# Reading a nanobody interface with a GntR family regulator

A tryptophan in a β-strand is the most distinctive residue of this site, on a GntR family transcriptional regulator from Pseudomonadota. The binder is a nanobody of 113 residues. Nothing here is measured: the structures are computed, and every statement about binding is inferred from them.

Target sequence: MTAGIALQGSGIHAAPAPASLPQLDGNARLGELLPRDRKPLYAQFAHMLRRAITEGRLEAGAALPPERDLAAEYGVSRITIRKAIAELAEDGLLTRKQGAGTTVTRRIEQNFSRISSFSEEMTARGQLPSSAWILRAAGAVTPVEAMQLNLSPGAPVMRFHRVRIADDAPMAIEFSTVPSYCLSGIDDVSESLYAALALTGHRPVRALQRLRAVPFTGSQARLLRVEAGTPGLLIERCGFLRDGRPVEYTQSYYRGDTYDFVAELTDL

Starting nanobody: QVQLQESGGGLVQPGGSLRLSCAASGTDLRKNLVGWYRQAPGKERELVASILLEWVIEYAESVEGRFTISRDNVKNTLYLQMNSLKPEDTAMYYCRDNYNQSWGQGTQVTVSS

Predicted complex (target, then binder):
């Protein structure tokens, strides 16, 4: 099979590809604002804009008109537009540059065939990785972890659970488990698990990973600032050393509205 | 070294209010899952409220609507505002930094019937 992804980004078509929307110059294609007293106008505008982005009607990298022009077009205050834009920027769907305007955030295209960490991928893209920490703990291996890590019952492991953040937007929920022998201590991990593993000679050199679509639970959606039931991408990775020992079992729940996982297929 | 110091407990009549504080040092409460737990005599310690980030807040069902967790990032202090207190809220209340698995010493809340 030599057919592969023919286009960069969102060029694969199962249905008509998302088309660029017409410019936002007086066209009502995003929707209409209802000046009734149910939902605030900024929330209505944010919802319409979110829909346009997630449905592909506004393409990645597209520039929004200036806030003044949007306010005039939709008959609302500039504060209303600014508040809606700020909400979407906090959610990772819009990018604001000082003095340069607002654009639709480009989707992250992560190479599914290369072994790398979240921190490495974000840094390579010029983004600042960080974490909101749910848990770090040493403990005894569970039966599932023991099978994945090829460990005996009762073996010591270290667990790292966190929300992964890029440029202040939540991107993924990550649950990592490593055998305790792979690290000097639980404090070895500051931001990058792989950087910590490299310092002890236990960075994985090979991995097996599986991707599944899942709906986010209510708690997962709250952690990621998305709606419950939003499509997520579950990546389960088992990382191995050169000698074949498994040293990492990681489950990561990525936002499906910001990530594309891409693999080049070749005839090997 | 992580240190957590609770204060603000005391004796209060049913229907009253208290505000608990947890001053933290050696940790940054902004980035960690932190919360309040309580332990009544003869019972296991239970979660009362927790906060992660500005938008992830959880409450035990028994206190929802009456208690409010909040955080002052400048003072690095976690708060629990307790309103409409009931005798069953009587317990030792503990602050926890889940990331560091650290507990405070606790502050006693007593709601006399």
């Amino acid at each position: 099979m030599t057919a592969g992804i023919a286009l960069q980004g969102s060029g694969i078509h199962a249905a008509p590809a998302p088309a660029s929307l017409p410019q936002l110059d007086g066209n009502a294609r995003l929707g209409e604002l209802l000046p009734r007293d149910r939902k605030p106008l900024y929330a209505q505008f944010a919802h319409m804009l979110r829909r346009a982005i997630t449905e592909g009607r506004l393409e990645a990298g597209a520039a929004l008109p200036p806030e003044r022009d949007l306010a005039a077009e939709y008959g609302v205050s500039r504060i209303t537009i600014r508040k809606a834009i700020a909400e979407l920027a906090e959610d990772g769907l819009l990018t604001r540059k000082q003095g340069a305007g607002t654009t639709v955030t480009r989707r992250i295209e992560q190479n599914f065939s290369r072994i790398s960490s979240f921190s490495e991928e974000m840094t390579a893209r010029g983004q600042l990785p960080s974490s909101a920490w749910i848990l770090r703990a040493a403990g005894a291996v569970t039966p599932v972890e023991a099978m994945q890590l090829n460990l005996s019952p009762g073996a010591p492991v270290m667990r790292f659970h966190r929300v992964r953040i890029a440029d202040d937007a939540p991107m993924a929920i990550e649950f990592s488990t490593v055998p305790s022998y792979c690290l000097s201590g639980i404090d070895d991990v500051s931001e990058s698990l792989y950087a910590a593993l490299a310092l002890t000679g236990h960075r994985p050199v090979r991995a097996l990973q599986r991707l599944r679509a899942v709906p986010f639970t209510g708690s997962q959606a709250r952690l990621l600032r998305v709606e419950a039931g939003t499509p997520g991408l579950l990546i389960e990775r088992c990382g191995f050393l050169r000698d074949g020992r498994p040293v990492e079992y990681t489950q990561s729940y990525y936002r499906g509205d910001t990530y594309d996982f891409v693999a080049e297929l070749t005839d090997l | 070294q992580v240190q957590l110091q609770e204060s603000g407990g005391g004796l209060v009549q049913p229907g009253g209010s208290l505000r608990l504080s947890c001053a933290a040092s050696g940790t940054d409460l902004r980035k960690n899952l932190v919360g309040w737990y309580r332990q009544a005599p003869g019972k296991e310690r239970e979660l009362v409220a927790s906060i992660l980030l500005e938008w992830v807040i959880e409450y035990a069902e028994s206190v929802e609507g009456r208690f409010t967790i909040s955080r002052d990032n400048v003072k690095n202090t976690l708060y629990l505002q307790m309103n409409s207190l009931k005798p069953e809220d009587t317990a030792m209340y503990y602050c926890r930094d889940n990331y560091n698995q650290s507990w405070g010493q606790g502050t006693q809340v007593t709601v006399s019937s």

Numbering runs sequentially along each chain, without an antibody scheme. Residues above 113 belong to the target, and lower numbers to the binder unless stated otherwise.

The tryptophan is W133. At the start, the binder's CDR1 and CDR3 loops hydrogen bond to its strand, while CDR2 covers a neighboring, largely nonpolar patch and reaches R222 and L223 in a helix. Each mutant is compared with the parent, the best design up to that point.

## 1. L to P at position 53

In CDR2, L53 rests against A132 and I165. With proline in its place, predicted affinity falls.

The mutant has no reliable modelled placement, so its contacts are unknown. Proline is shorter than leucine and restricts the backbone, so it may both uncover the nonpolar patch and distort the loop.

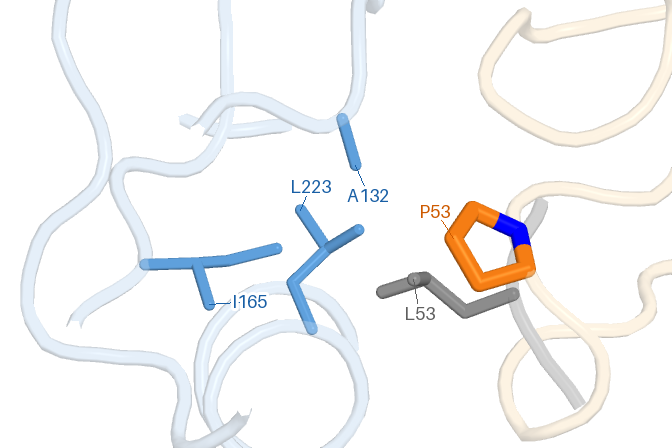
L to P at position 53 near A132, I165 and L223, with the old side chain gray, the new one orange and target residues blue. Throughout, dashed lines are the polar contacts of just the one model drawn; the text goes by what most predictions agree on, which may be fewer bonds.

## 2. K to L at position 31

K31 in CDR1 forms a backbone-to-backbone hydrogen bond with W133. Leucine here is predicted to impair binding severely.

No dependable structure of the complex emerges. Leucine can offer the same backbone bond, so that contact does not explain the loss. Perhaps this position suits a long, positively charged side chain better than a greasy one.

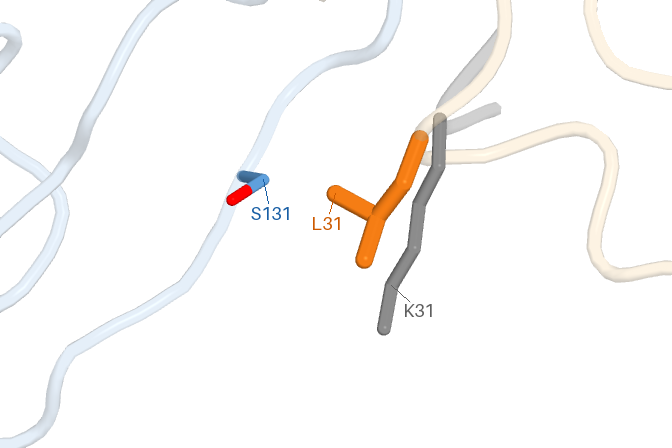
K to L at position 31, beside target S131.

## 3. N to L at position 98

N98 in CDR3 hydrogen bonds to the backbone of I134. The leucine mutant is a far poorer predicted binder.

Its position on the target is uncertain. Leucine is close to asparagine in size but has no side-chain amide, so it probably leaves a polar group on the target strand without a partner.

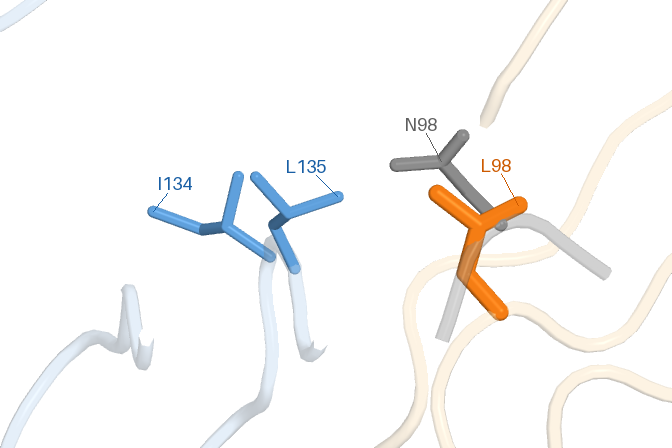
N to L at position 98, with target I134 and L135.

## 4. L to D at position 33

L33 in CDR1 pairs its backbone with that of W133 and lays its side chain on I134. Predicted affinity drops steeply with aspartate.

The model cannot place this mutant with confidence. A likely cost is the removal of water from a charged group pressed against I134, which offers it nothing in return. The parent is still the starting design.

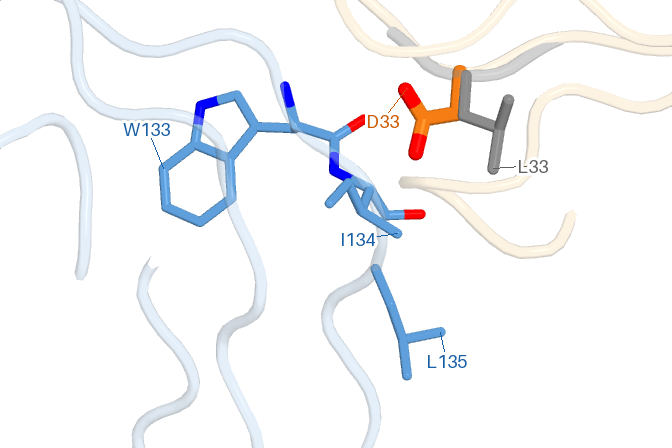
L to D at position 33, overlaid on the parent's pose near W133, I134 and L135.

## 5. K to R at position 31 and E to P at position 54

K31 bonds to W133 through the backbone, while E54 in CDR2 has no lasting contact with the target. Predicted affinity rises, and both changes are carried into the new parent.

R31 keeps the backbone bond, and P54 likewise stays clear of the target, so the contacts leave the gain unexplained. Arginine preserves the positive charge and proline may stiffen CDR2, but neither can be credited alone.

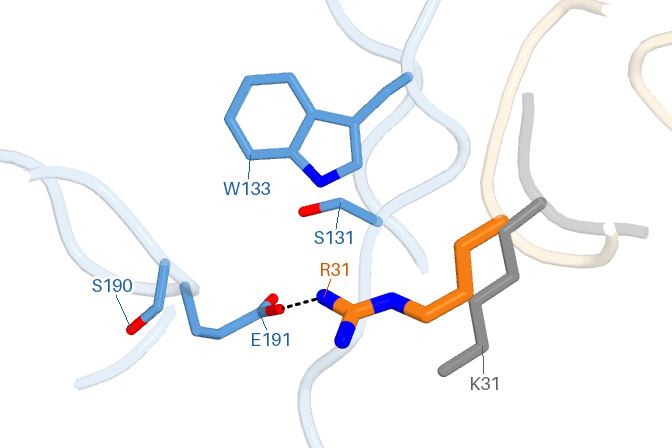
K to R at position 31, among target S131, W133, S190 and E191.

## 6. N to S at position 32 and L to V at position 33

N32 only grazes W133, whereas L33 bonds to its backbone and touches I134. Shortening both CDR1 side chains greatly decreases predicted affinity.

There is no trustworthy arrangement to inspect. Valine is still nonpolar, but it may not reach I134 as well as leucine does. The serine could also be responsible.

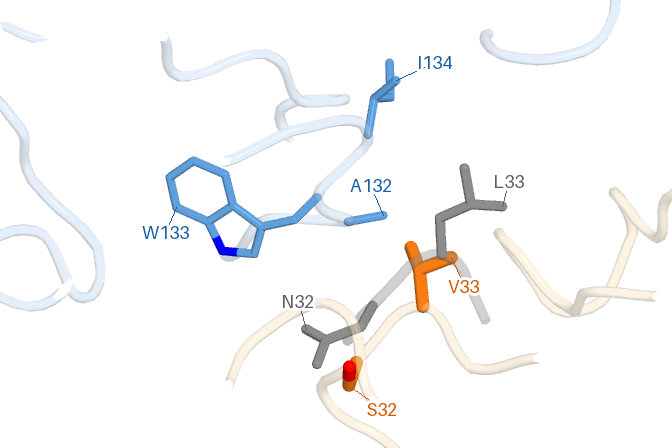
N to S at position 32 and L to V at position 33, with target A132, W133 and I134.

## 7. R to P at position 31 and I to P at position 57

R31 makes its backbone bond with W133, and I57 in CDR2 brushes R222. The double proline mutant is a much poorer predicted binder.

Its docking is unresolved. Proline lacks a backbone NH and limits the chain's angles, so it could disrupt the pairing at position 31, the fold around position 57, or both.

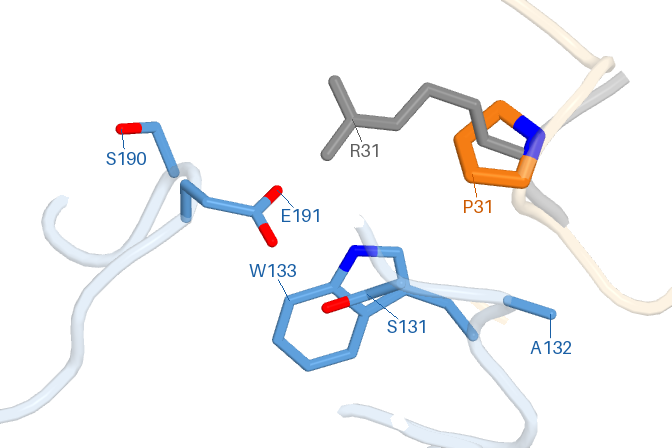
R to P at position 31, overlaid on the parent's pose near S131, A132, W133, S190 and E191.

## 8. L to N at position 33 and Q to Y at position 101

L33 engages W133 and I134. In CDR3, Q101 hydrogen bonds to the backbone of R136 and lies against A137. Together, the changes are predicted to impair binding heavily.

The computed complex is too uncertain to read. A polar side chain facing I134 would fit the loss seen with aspartate, though the bulky tyrosine may contribute too.

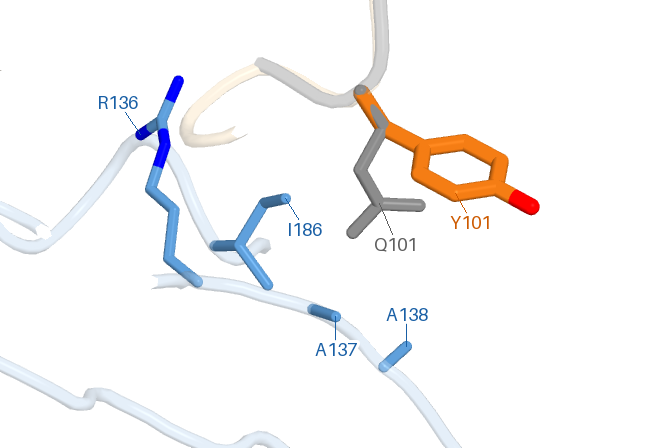
Q to Y at position 101, overlaid on the parent's pose near R136, A137, A138 and I186.

## 9. E to H at position 58

E58 in CDR2 forms a salt bridge with R222. When histidine replaces it, predicted affinity falls sharply.

The binder shifts on the target. H58 merely skims the target's G4, and W55 loses its hydrogen bond to the backbone of L223. Histidine cannot supply a negative charge, which suggests that the salt bridge helps hold this parent's CDR2 against the helix.

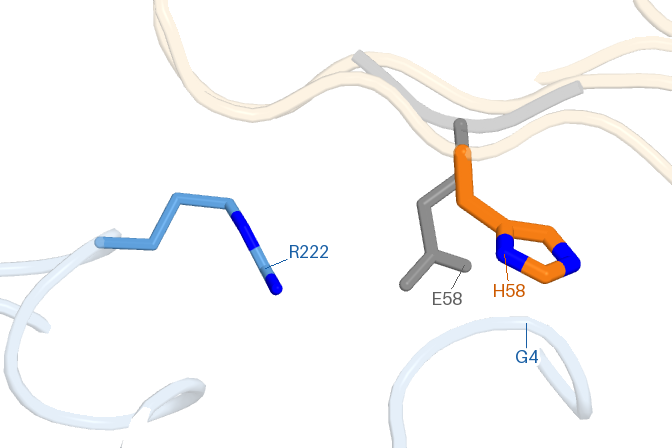
E to H at position 58, with the target's G4 and R222.

## 10. Q to W at position 101

Q101 bonds to the backbone of R136 and contacts A137. With tryptophan here, predicted affinity decreases.

W101 retains both interactions, and R31 gains a salt bridge with D168, but L33 comes away from I134. The large ring may nudge the binder enough to loosen that nonpolar contact, at a cost the new salt bridge does not repay.

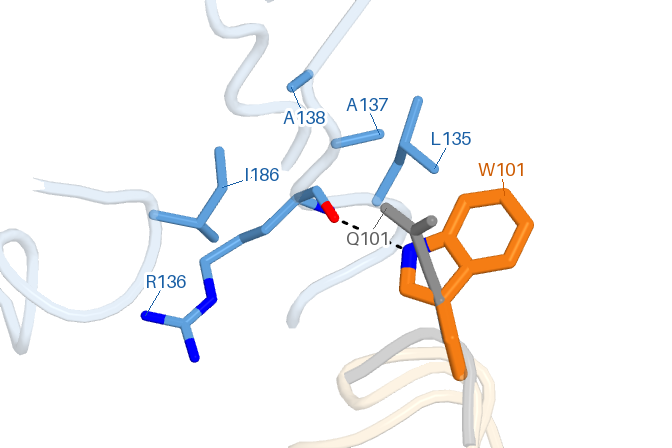
Q to W at position 101, surrounded by target L135, R136, A137, A138 and I186.

## 11. N to Q at position 100

N100 in CDR3 hydrogen bonds to R136. Glutamine, longer by a methylene group, is predicted to improve binding, and this mutant becomes the parent.

Q100 pairs backbone to backbone with R136 and rests on I186. Elsewhere, N32 gains a hydrogen bond to R136, L53 meets V163, and Y99 reaches I186. In exchange, Y99 gives up its contact with W133 and its hydrogen bond to R136, and Q101 loses its bond to the R136 backbone. The gain probably reflects a reseating of CDR3 that adds backbone pairing and covers I186.

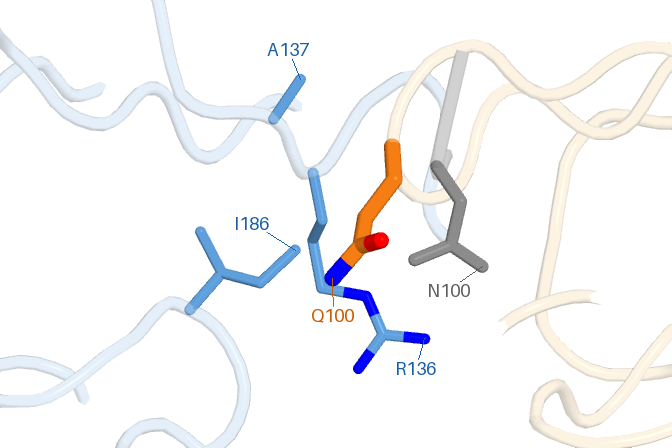
N to Q at position 100 near R136, A137 and I186, with the old binder overlaid on the new pose.

## 12. R to Q at position 31 and L to I at position 53

R31 bonds to the W133 backbone, and L53 now sits on A132 and V163. This pair of changes brings a large fall in predicted affinity.

Q31 keeps the backbone bond, but I53 has only glancing contact with A132 and L223. Isoleucine branches closer to the backbone than leucine and may fit the patch poorly. The positive charge at position 31 disappears at the same time, so the cause cannot be isolated.

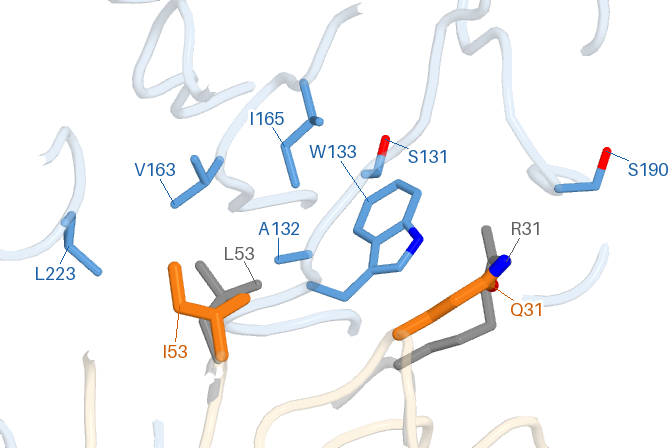
R to Q at position 31 and L to I at position 53, with target S131, A132, W133, V163, I165, S190 and L223.

## 13. W to Y at position 55 and V to P at position 56

In CDR2, W55 lies against P170 and R225 and hydrogen bonds to the backbone of R222 and L223. V56 leans on L223. The result is a far poorer predicted binder.

The model settles on no convincing complex. Tyrosine has a smaller ring and a differently placed donor, while proline may bend a loop that already carries P54. Either could separate CDR2 from the helix.

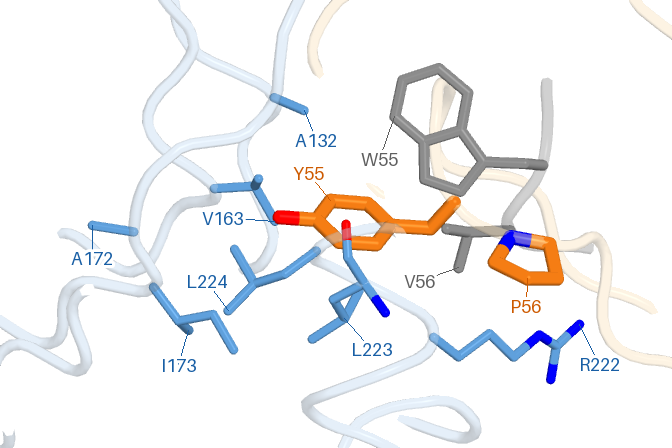
W to Y at position 55 and V to P at position 56, overlaid on the parent's pose near A132, V163, A172, I173, R222, L223 and L224.

## 14. V to A at position 56

The side chain of V56 contacts L223. Trimming it to alanine increases predicted affinity, and the change is kept.

A56 hardly reaches L223, W55 loses its bond to the R222 backbone, and R31 moves near the similarly charged R136. None of this accounts for the improvement. A smaller side chain might let CDR2 settle with less strain, but that is conjecture.

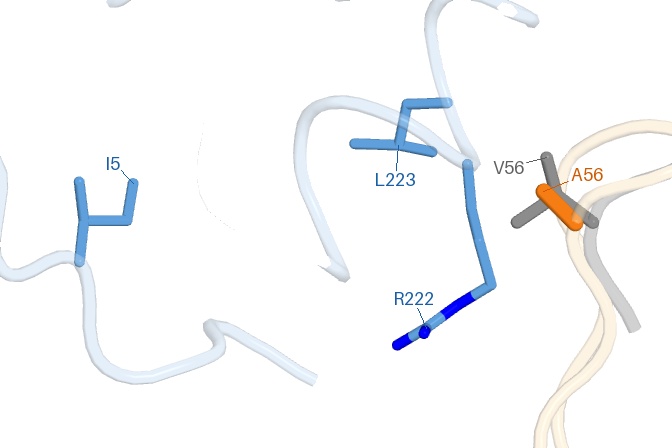
V to A at position 56, with the target's I5, R222 and L223.

## 15. L to F at position 52 and N to Q at position 98

L52 in CDR2 touches A132. N98 bonds to the backbone of I134 and now also contacts L135. Enlarging both side chains makes predicted affinity fall a long way.

The mutant's placement is unreliable. Phenylalanine may crowd A132, or glutamine may carry its amide past the backbone group that asparagine reaches.

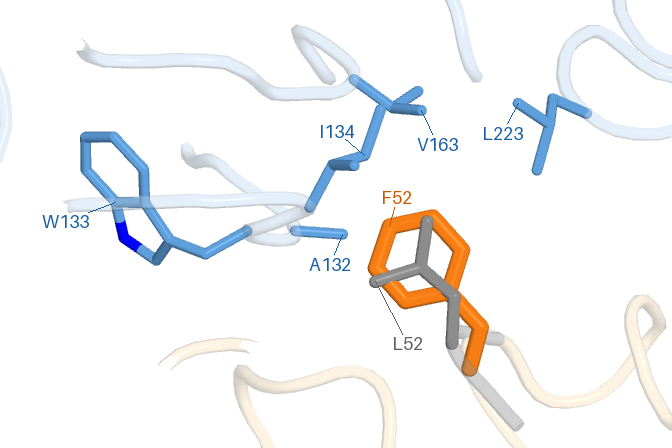
L to F at position 52, near target A132, W133, I134, V163 and L223.

## What this target wants from a binder

The best design overall is mutant 14, which carries R31, P54, A56 and Q100. It is a far better predicted binder than the start, and its interface is modelled with confidence.

Final nanobody: QVQLQESGGGLVQPGGSLRLSCAASGTDLRRNLVGWYRQAPGKERELVASILLPWAIEYAESVEGRFTISRDNVKNTLYLQMNSLKPEDTAMYYCRDNYQQSWGQGTQVTVSS

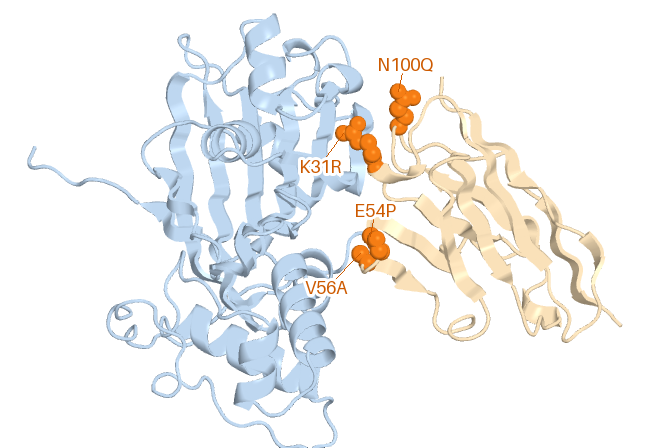
The final complex, with the target pale blue, the binder pale orange and side chains that differ from the start as orange spheres.

The predictions favor a binder that hydrogen bonds along the target strand. R31 and L33 pair with the backbone of W133, N98 bonds to that of I134, and Q100 pairs with that of R136. Side chains matter here too. The preferred set is a long, positive residue at position 31, leucine at 33 to cover I134, a short amide at 98 and a longer one at 100. Around these, R31 reaches the S190 backbone, N32 bonds to R136, Y99 bonds to D187 and shares I186 with Q100, and Q101 lies on L135 and A137.

In CDR2, the predictions favor L52 and L53 over A132, with L53 extending to V163, then W55 against P170 and R225, and a small residue at 56. Support for L52 and W55 comes from their contacts and from paired changes only. Glutamate is preferred to histidine at 58, although its salt bridge with R222 is not among the final contacts.

The computed outcomes argue against charge facing I134, leucine at 31 or 98, proline at 53 and a bulky ring at 101. Proline is accommodated at 54, away from the target, but every mutant that puts it at a contacting position is a poorer predicted binder.